# A two-helix minibinder against a winged helix protein

The binder covered a helical patch on a winged helix DNA-binding protein from Novosphingobium. This surface combined leucine, isoleucine and phenylalanine side chains with arginines and glutamines, so it offered both nonpolar packing and polar partners. Every structure here was computed, and every effect on binding was judged from a prediction of the interface, with nothing measured.

Target sequence: MDAIGIAEAIYRFRRRRDLLLEHQGIGQLFTDPAWDMLLDLFIARGRGRSISITSLCIAGCVPATTGLRWIELLVSNGLANRRADETDGRRTFIEISDTGYRMLEDLLGGRGHEAAGPV

Starting binder, 66 residues: DRRLRALARIVQAIANAIVIVEEKLEETKSKKNKKKYSKLRKIGMKLLDKYAKKFKEQAARVAAAQ

A model of the two together, with the target as the first chain:
């Protein structure tokens, strides 16, 4: 399974876990917005999709105001970039940076399949 | 609060374990393994209920002490 497929499996796992905790009334206490946003951005780039700021806040399971702060942290740390939507000037897309993409690709693809040791 | 942090870790560990069991239940074709994983999931859900309640009770105690 490639790095994109691994990221999708991790993202699905985390969403299932979050649902269990949400049913217990405590879901908001166990979020990891930066990680969930990075996963979503990585998958989107790998699948050729654009993500709006609003969609990314949903992926991070945080209110819009909190989500904007996390997005700014990703951008200021060089892991994500803003891009204007050419078809709707009022909308901004977020995309993973080349640095962020390589980081997740290395973390999930090259190292993740080596659990049994180098070939 | 040390107790609250410990309960948070326990709740997360149980939730993670339930998701792992759910994924194995979906993947398996063995009737024996389906029965095993269904039983484990039920046990996990009961543990989650127990420790989520303990976590919420402790969180309320910490908040009341403010």

The binder's first helix lay against target F13, R16, R17, L20, L21 and F30. Its second helix met target L20, Q24, I26, L29 and F30. All edits were to the binder, and each variant was built from and compared with the working design, the best one up to that point.

## The first helix and the target's arginines

N16S left predicted affinity about level. The smaller serine rested against target F13 as the asparagine had, while a hydrogen bond from binder Q12 to target R17 disappeared. This suggested that neither the asparagine's amide nor that bond was essential. The starting sequence remained the working design.

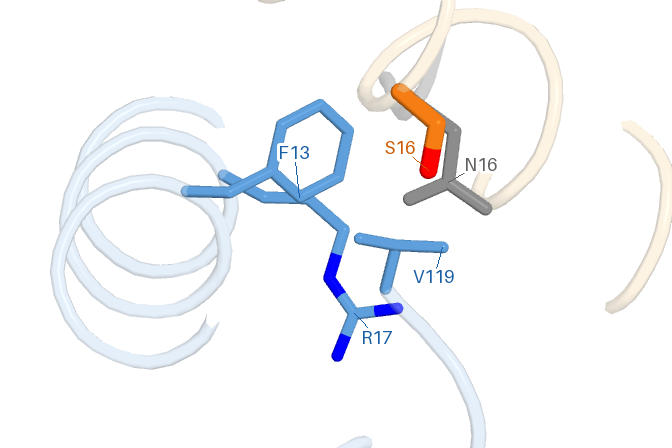
N16S near target F13 and R17, with the old side chain in gray, the new one in orange and the target's residues in blue. Here and below, any dashes link polar atoms that lie close in one sampled model; only those that persist from model to model count as bonds in the text.

With V19M/E23G, predicted affinity fell sharply, and the complex could no longer be modelled reliably. Binder V19 had sat against target F13, R16 and R17, while binder E23 only grazed F13 and R16. Methionine may have fitted the valine's space poorly, and glycine tends to loosen a helix, but the two effects could not be separated.

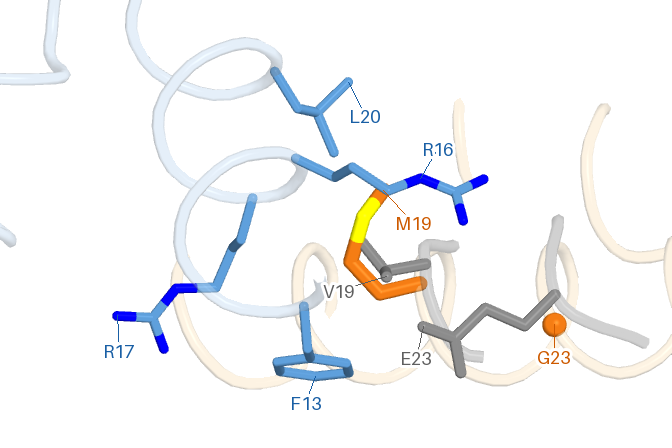
V19M/E23G with target F13, R16, R17 and L20.

## Contacts around target L21 and Q24

A15D/D49L also brought a large fall in predicted affinity, leaving the binder's placement uncertain. On the first helix, binder A15 had nestled against target R17 and L21, where a larger, charged group could be costly to bury even beside an arginine. On the second, binder D49 had made a hydrogen bond to target Q24 that a leucine side chain cannot form. Either edit could have been responsible.

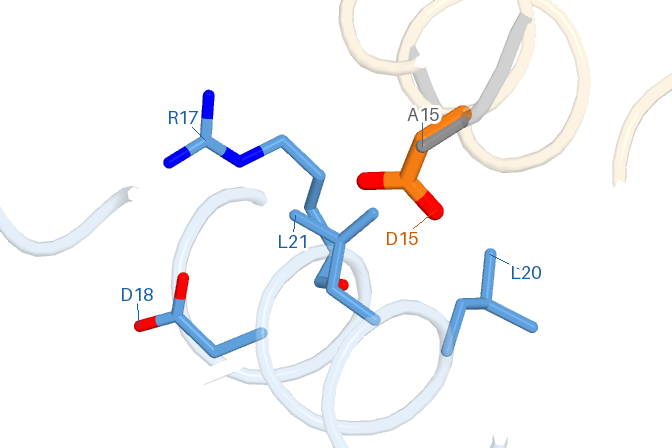
A15D, with the variant overlaid on the earlier design's pose, near target R17, L20 and L21.

Predicted affinity dropped steeply with L48N alone, and no dependable binding arrangement emerged. Binder L48, on the second helix, had lain against target Q24. Although that neighbor is polar, a polar replacement did not suit the site. The leucine probably supplied useful nonpolar surface, and asparagine also favors helices less.

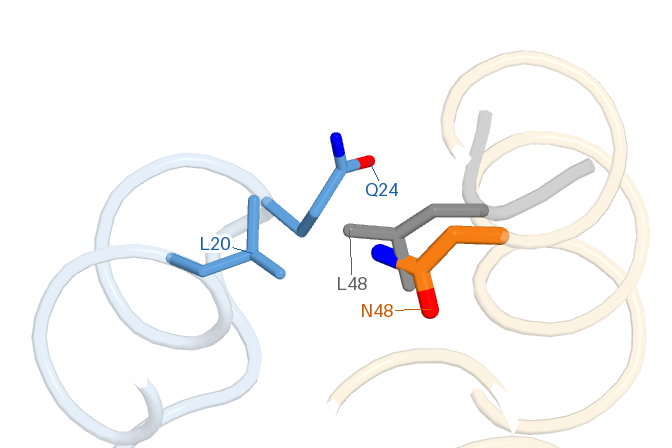
L48N beside target L20 and Q24.

F55M/K56T lowered predicted affinity greatly, with no trustworthy model of the complex. Further along the second helix, binder F55 had covered target I26, L29 and F30, while binder K56 leaned on I26 and hydrogen-bonded to the backbone of target Q24. Methionine changed the nonpolar shape, and threonine lacked lysine's reach, so the pair may have disturbed both interactions.

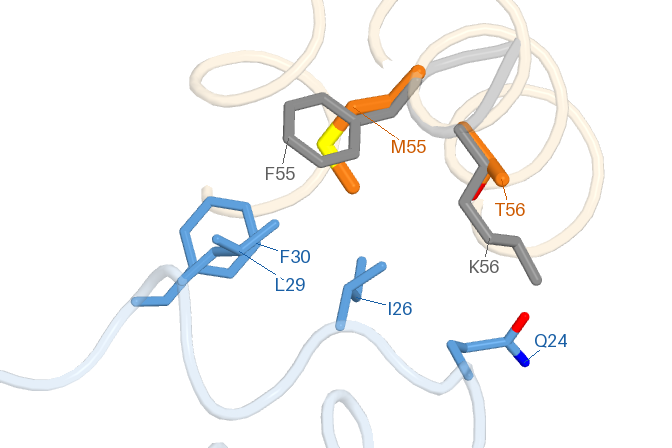
F55M/K56T, overlaid on the earlier design's pose, with target Q24, I26, L29 and F30.

## Nonpolar side chains along both helices

V19L/L48F produced a clear fall in predicted affinity. Binder L19 kept the valine's partners, target F13, R16 and R17, and binder F48 reached beyond target Q24 to L20 and L21. Binder K56 gained a hydrogen bond to target Q24, and binder N16 replaced Q12 in bonding to target R17. However, binder A15 lost touch with target L21. The bulkier pair may have shifted the helices, in which case the new contacts came at the expense of fit.

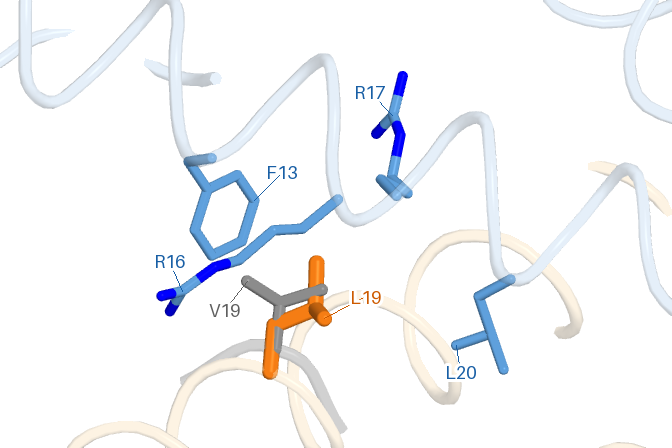
V19L among target F13, R16, R17 and L20.

Predicted affinity also fell with V19T. Threonine, close to valine in shape but carrying a hydroxyl, stayed against target F13 and R16 and lost R17. Binder M45 also came away from target L20. Binder E22 picked up contact with target R16, and the hydrogen bond to target R17 again passed from binder Q12 to N16. Position 19 seemed to prefer a wholly nonpolar group against the aromatic ring and the arginines' carbon chains.

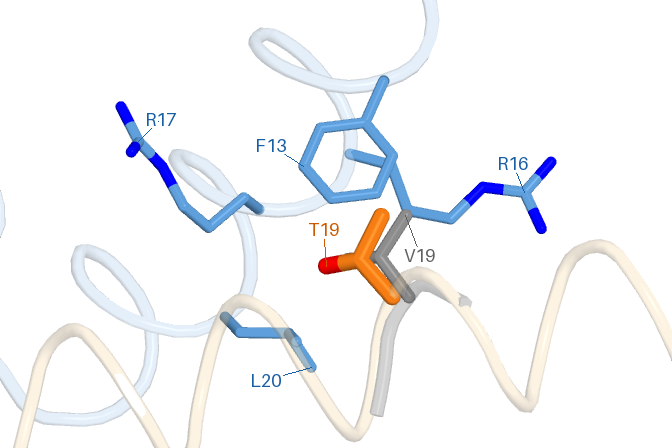
V19T with target F13, R16, R17 and L20.

For A8G/F55N, the fall in predicted affinity was large, and the binder found no convincing position. Binder A8 and F55 had approached target F30 from different helices, with F55 also covering target I26 and L29. Glycine removed a methyl group and asparagine put an amide in place of a ring, so together they plausibly stripped away nonpolar cover from this patch.

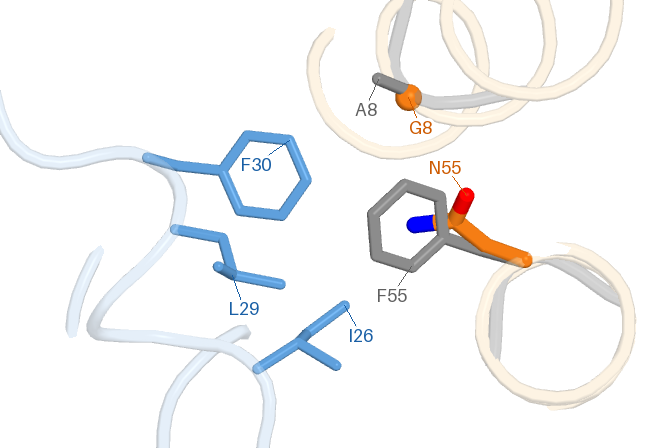
A8G/F55N, overlaid on the earlier design's pose, near target I26, L29 and F30.

I18A/E23P sent predicted affinity far down and left the docking unresolved. Binder I18 had pressed against target L20, a contact that alanine would struggle to reach. Binder E23 lay at the fringe, near target F13 and R16, but proline interrupts a helix's backbone hydrogen bonds wherever the side chain points. Lost packing, a distorted first helix or both could explain the result.

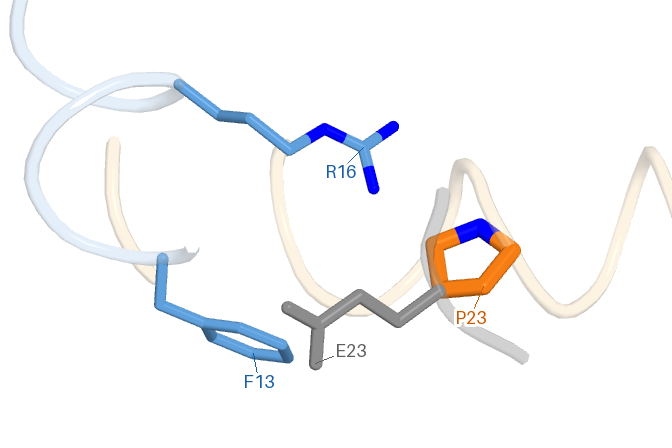
E23P next to target F13 and R16.

V11Y by itself cut predicted affinity severely, and the complex could not be placed with confidence. Binder V11, on the first helix, had rested on target F30. An aromatic neighbor might seem to invite another ring, but tyrosine is much larger than valine and ends in a hydroxyl. The space probably suited a compact, nonpolar side chain.

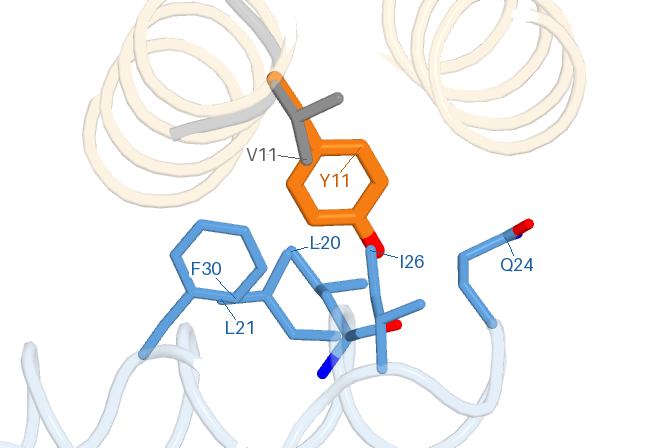
V11Y, overlaid on the earlier design's pose, with target L21, I26 and F30.

A steep fall in predicted affinity followed A15E/V19L, again without a reliable structure. Binder A15 had adjoined target R17 and L21, and binder V19 had met target F13, R16 and R17. The earlier variant carrying V19L had kept a defined interface, which cast suspicion on the glutamate, though it was not tested alone. Neither variant with an acid at position 15 showed any benefit from the nearby arginine.

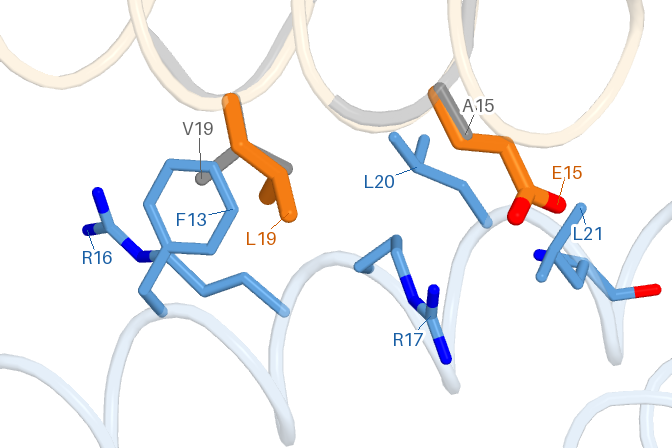
A15E/V19L, overlaid on the earlier design's pose, with target F13, R16, R17 and L21.

## The patch around target L29

With F55I, predicted affinity rose. Isoleucine touched the same target residues as phenylalanine had: I26, L29 and F30. Its compact, branched shape may have fitted them more closely, although the contacts alone did not explain the gain. Binder N16 took over the hydrogen bond to target R17 from Q12, but that exchange had also occurred in variants that fared worse. F55I was carried into the working design.

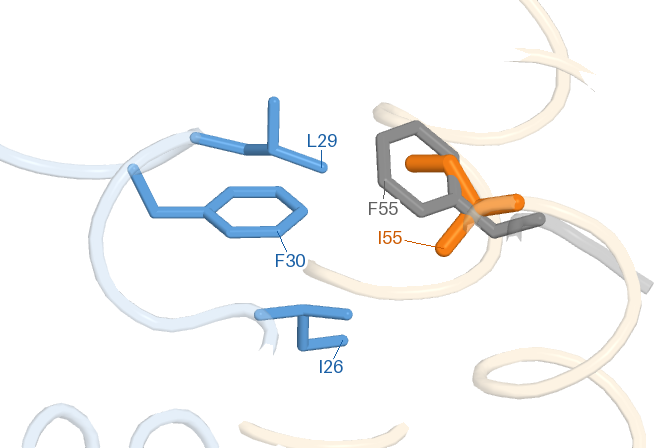
F55I against target I26, L29 and F30.

A17K/A59Q raised predicted affinity further. Binder position 17, on the first helix, made no lasting contact with the target as either alanine or lysine. On the second helix, binder Q59 brushed target Q28 and L29, which the alanine had not steadily reached. A small extension of the interface or an effect on the binder's own helices was possible, but such light contact explained little, and neither edit could be credited alone. Both joined F55I in the working design.

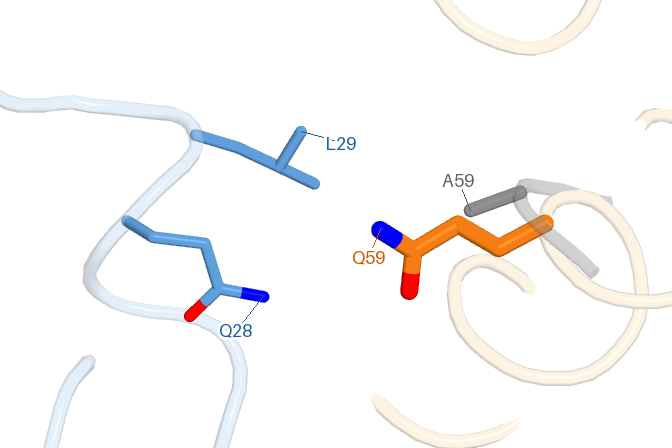
A59Q near target Q28 and L29.

## The first helix from target R16 to F30

E23S made no appreciable difference to predicted affinity. Where glutamate had only skimmed target F13 and R16, serine formed a hydrogen bond to R16. An exposed bond of this kind competes with water and may be worth little, especially in exchange for a negative charge near an arginine. The working design kept E23.

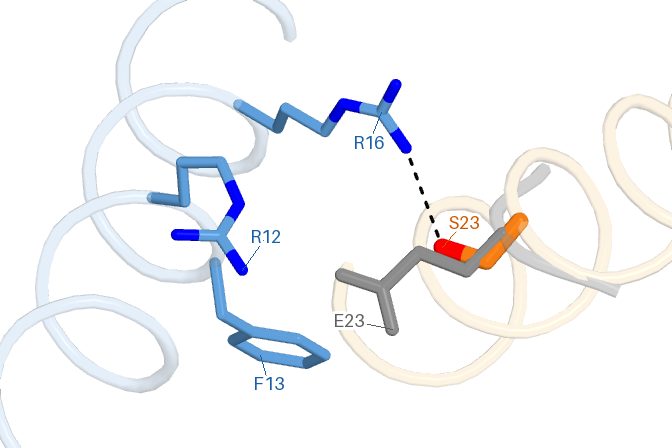
E23S with target R12, F13 and R16.

Predicted affinity plunged with Q12F/A15F, and no credible pose remained. In the working design, binder Q12 lay against target R17 and F30, and binder A15 against target R17 and L21. Adding rings about a helical turn apart probably crowded this face. All the variants that enlarged position 15 had fared badly, though each carried another edit too.

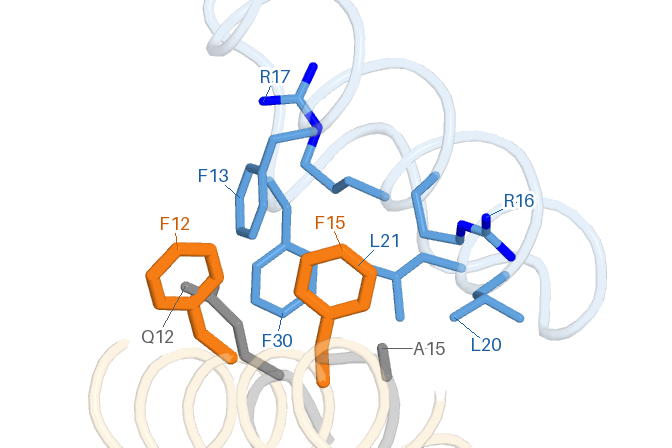
Q12F/A15F with target R17, L21 and F30.

## Contacts on and around target I26

V11E/I55L caused a large fall in predicted affinity and an uncertain binding geometry. Binder V11 had contacted target F30, while binder I55 by then rested on target I26 and L29. Glutamate would bring a charge into nonpolar surroundings, and leucine would move the side chain's branch point. The charge was the more drastic change chemically, but this pair could not show whether leucine was tolerated.

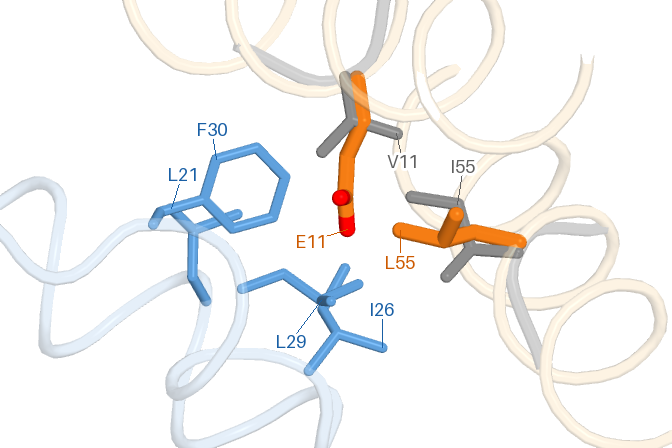
V11E/I55L, overlaid on the earlier design's pose, with target L21, I26, L29 and F30.

On its own, L48Y reduced predicted affinity drastically, leaving no well-defined complex. It put a ring and a hydroxyl where binder L48 had met target Q24. Phenylalanine at this position had reached target L20 and L21, so tyrosine may have pushed a polar tip toward those leucines or simply been too large. Together with L48N, this pointed to a need for a medium-sized, nonpolar side chain.

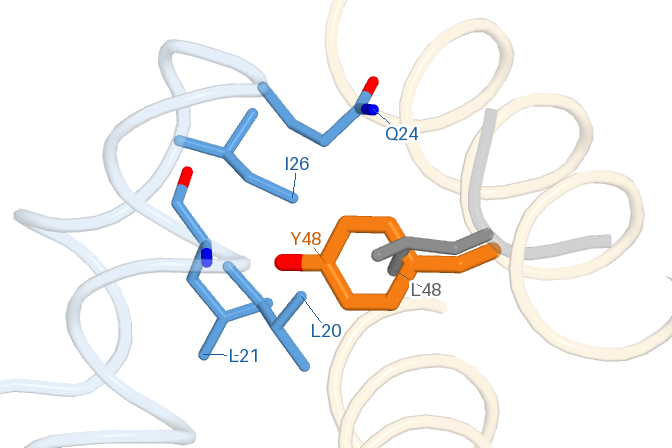
L48Y, overlaid on the earlier design's pose, near target L20, L21, Q24 and I26.

Under E26D/I55R, predicted affinity fell a long way, and the binder's position became unreliable. Binder E26, on the first helix, had formed a salt bridge with target R16, and aspartate kept the charge but shortened its reach. Arginine at position 55 would set a charged side chain where isoleucine had covered target I26 and L29. Either end of the interface, or both, could have suffered.

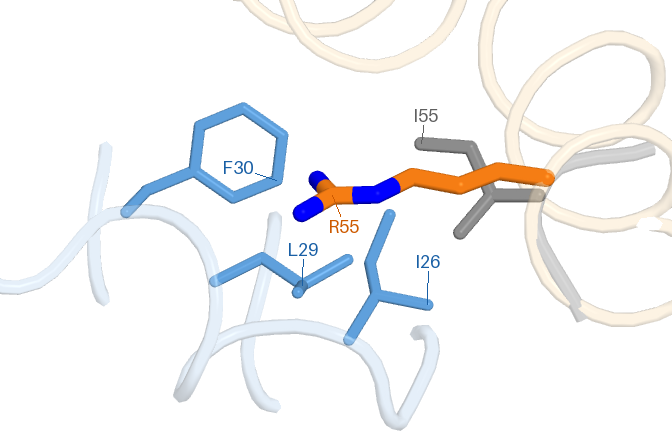
I55R, overlaid on the earlier design's pose, with target I26, L29 and F30.

## What the target's surface favored

The best design overall carried A17K/F55I/A59Q. Its predicted affinity was far above that of the start, and its interface was modelled with confidence.

Final binder: DRRLRALARIVQAIANKIVIVEEKLEETKSKKNKKKYSKLRKIGMKLLDKYAKKIKEQQARVAAAQ

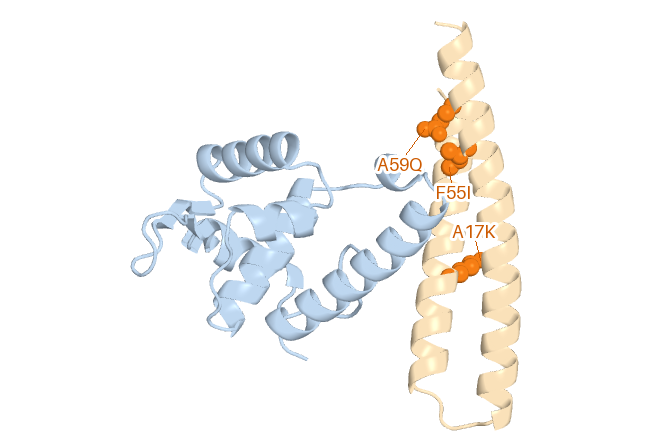
The whole final complex, with the target in pale blue, the binder in pale orange and side chains that differ from the start as orange spheres.

The predictions favored closely fitting nonpolar side chains. On the first helix, binder A8 and V11 covered target F30, A15 sat against target R17 and L21, I18 met target L20, and V19 and I20 met target F13. On the second, binder M45 met target L20, L48 and A52 lay against target Q24, and I55 covered target I26 and L29. Single edits gave the clearest preferences: valine over tyrosine at 11, valine over threonine at 19, leucine over asparagine or tyrosine at 48, and isoleucine over phenylalanine at 55.

Polar contacts accompanied this packing: binder E26 paired with target R16, binder N16 bonded to target R17, and binder K56 bonded to the backbone of target Q24. Positions 16 and 23 each accepted serine with little predicted effect, whereas E26 and K56 were never changed alone.

The predictions argued against tyrosine at 11 or 48 and against the polar replacements tried at 19 and 48. Less certainly, because the evidence came from paired edits, they disfavored anything larger than alanine at 15, charge at 11 or 55, and glycine or proline in the first helix. Overall, they favored a binder that matched this surface with small to medium nonpolar side chains over one that added bulk.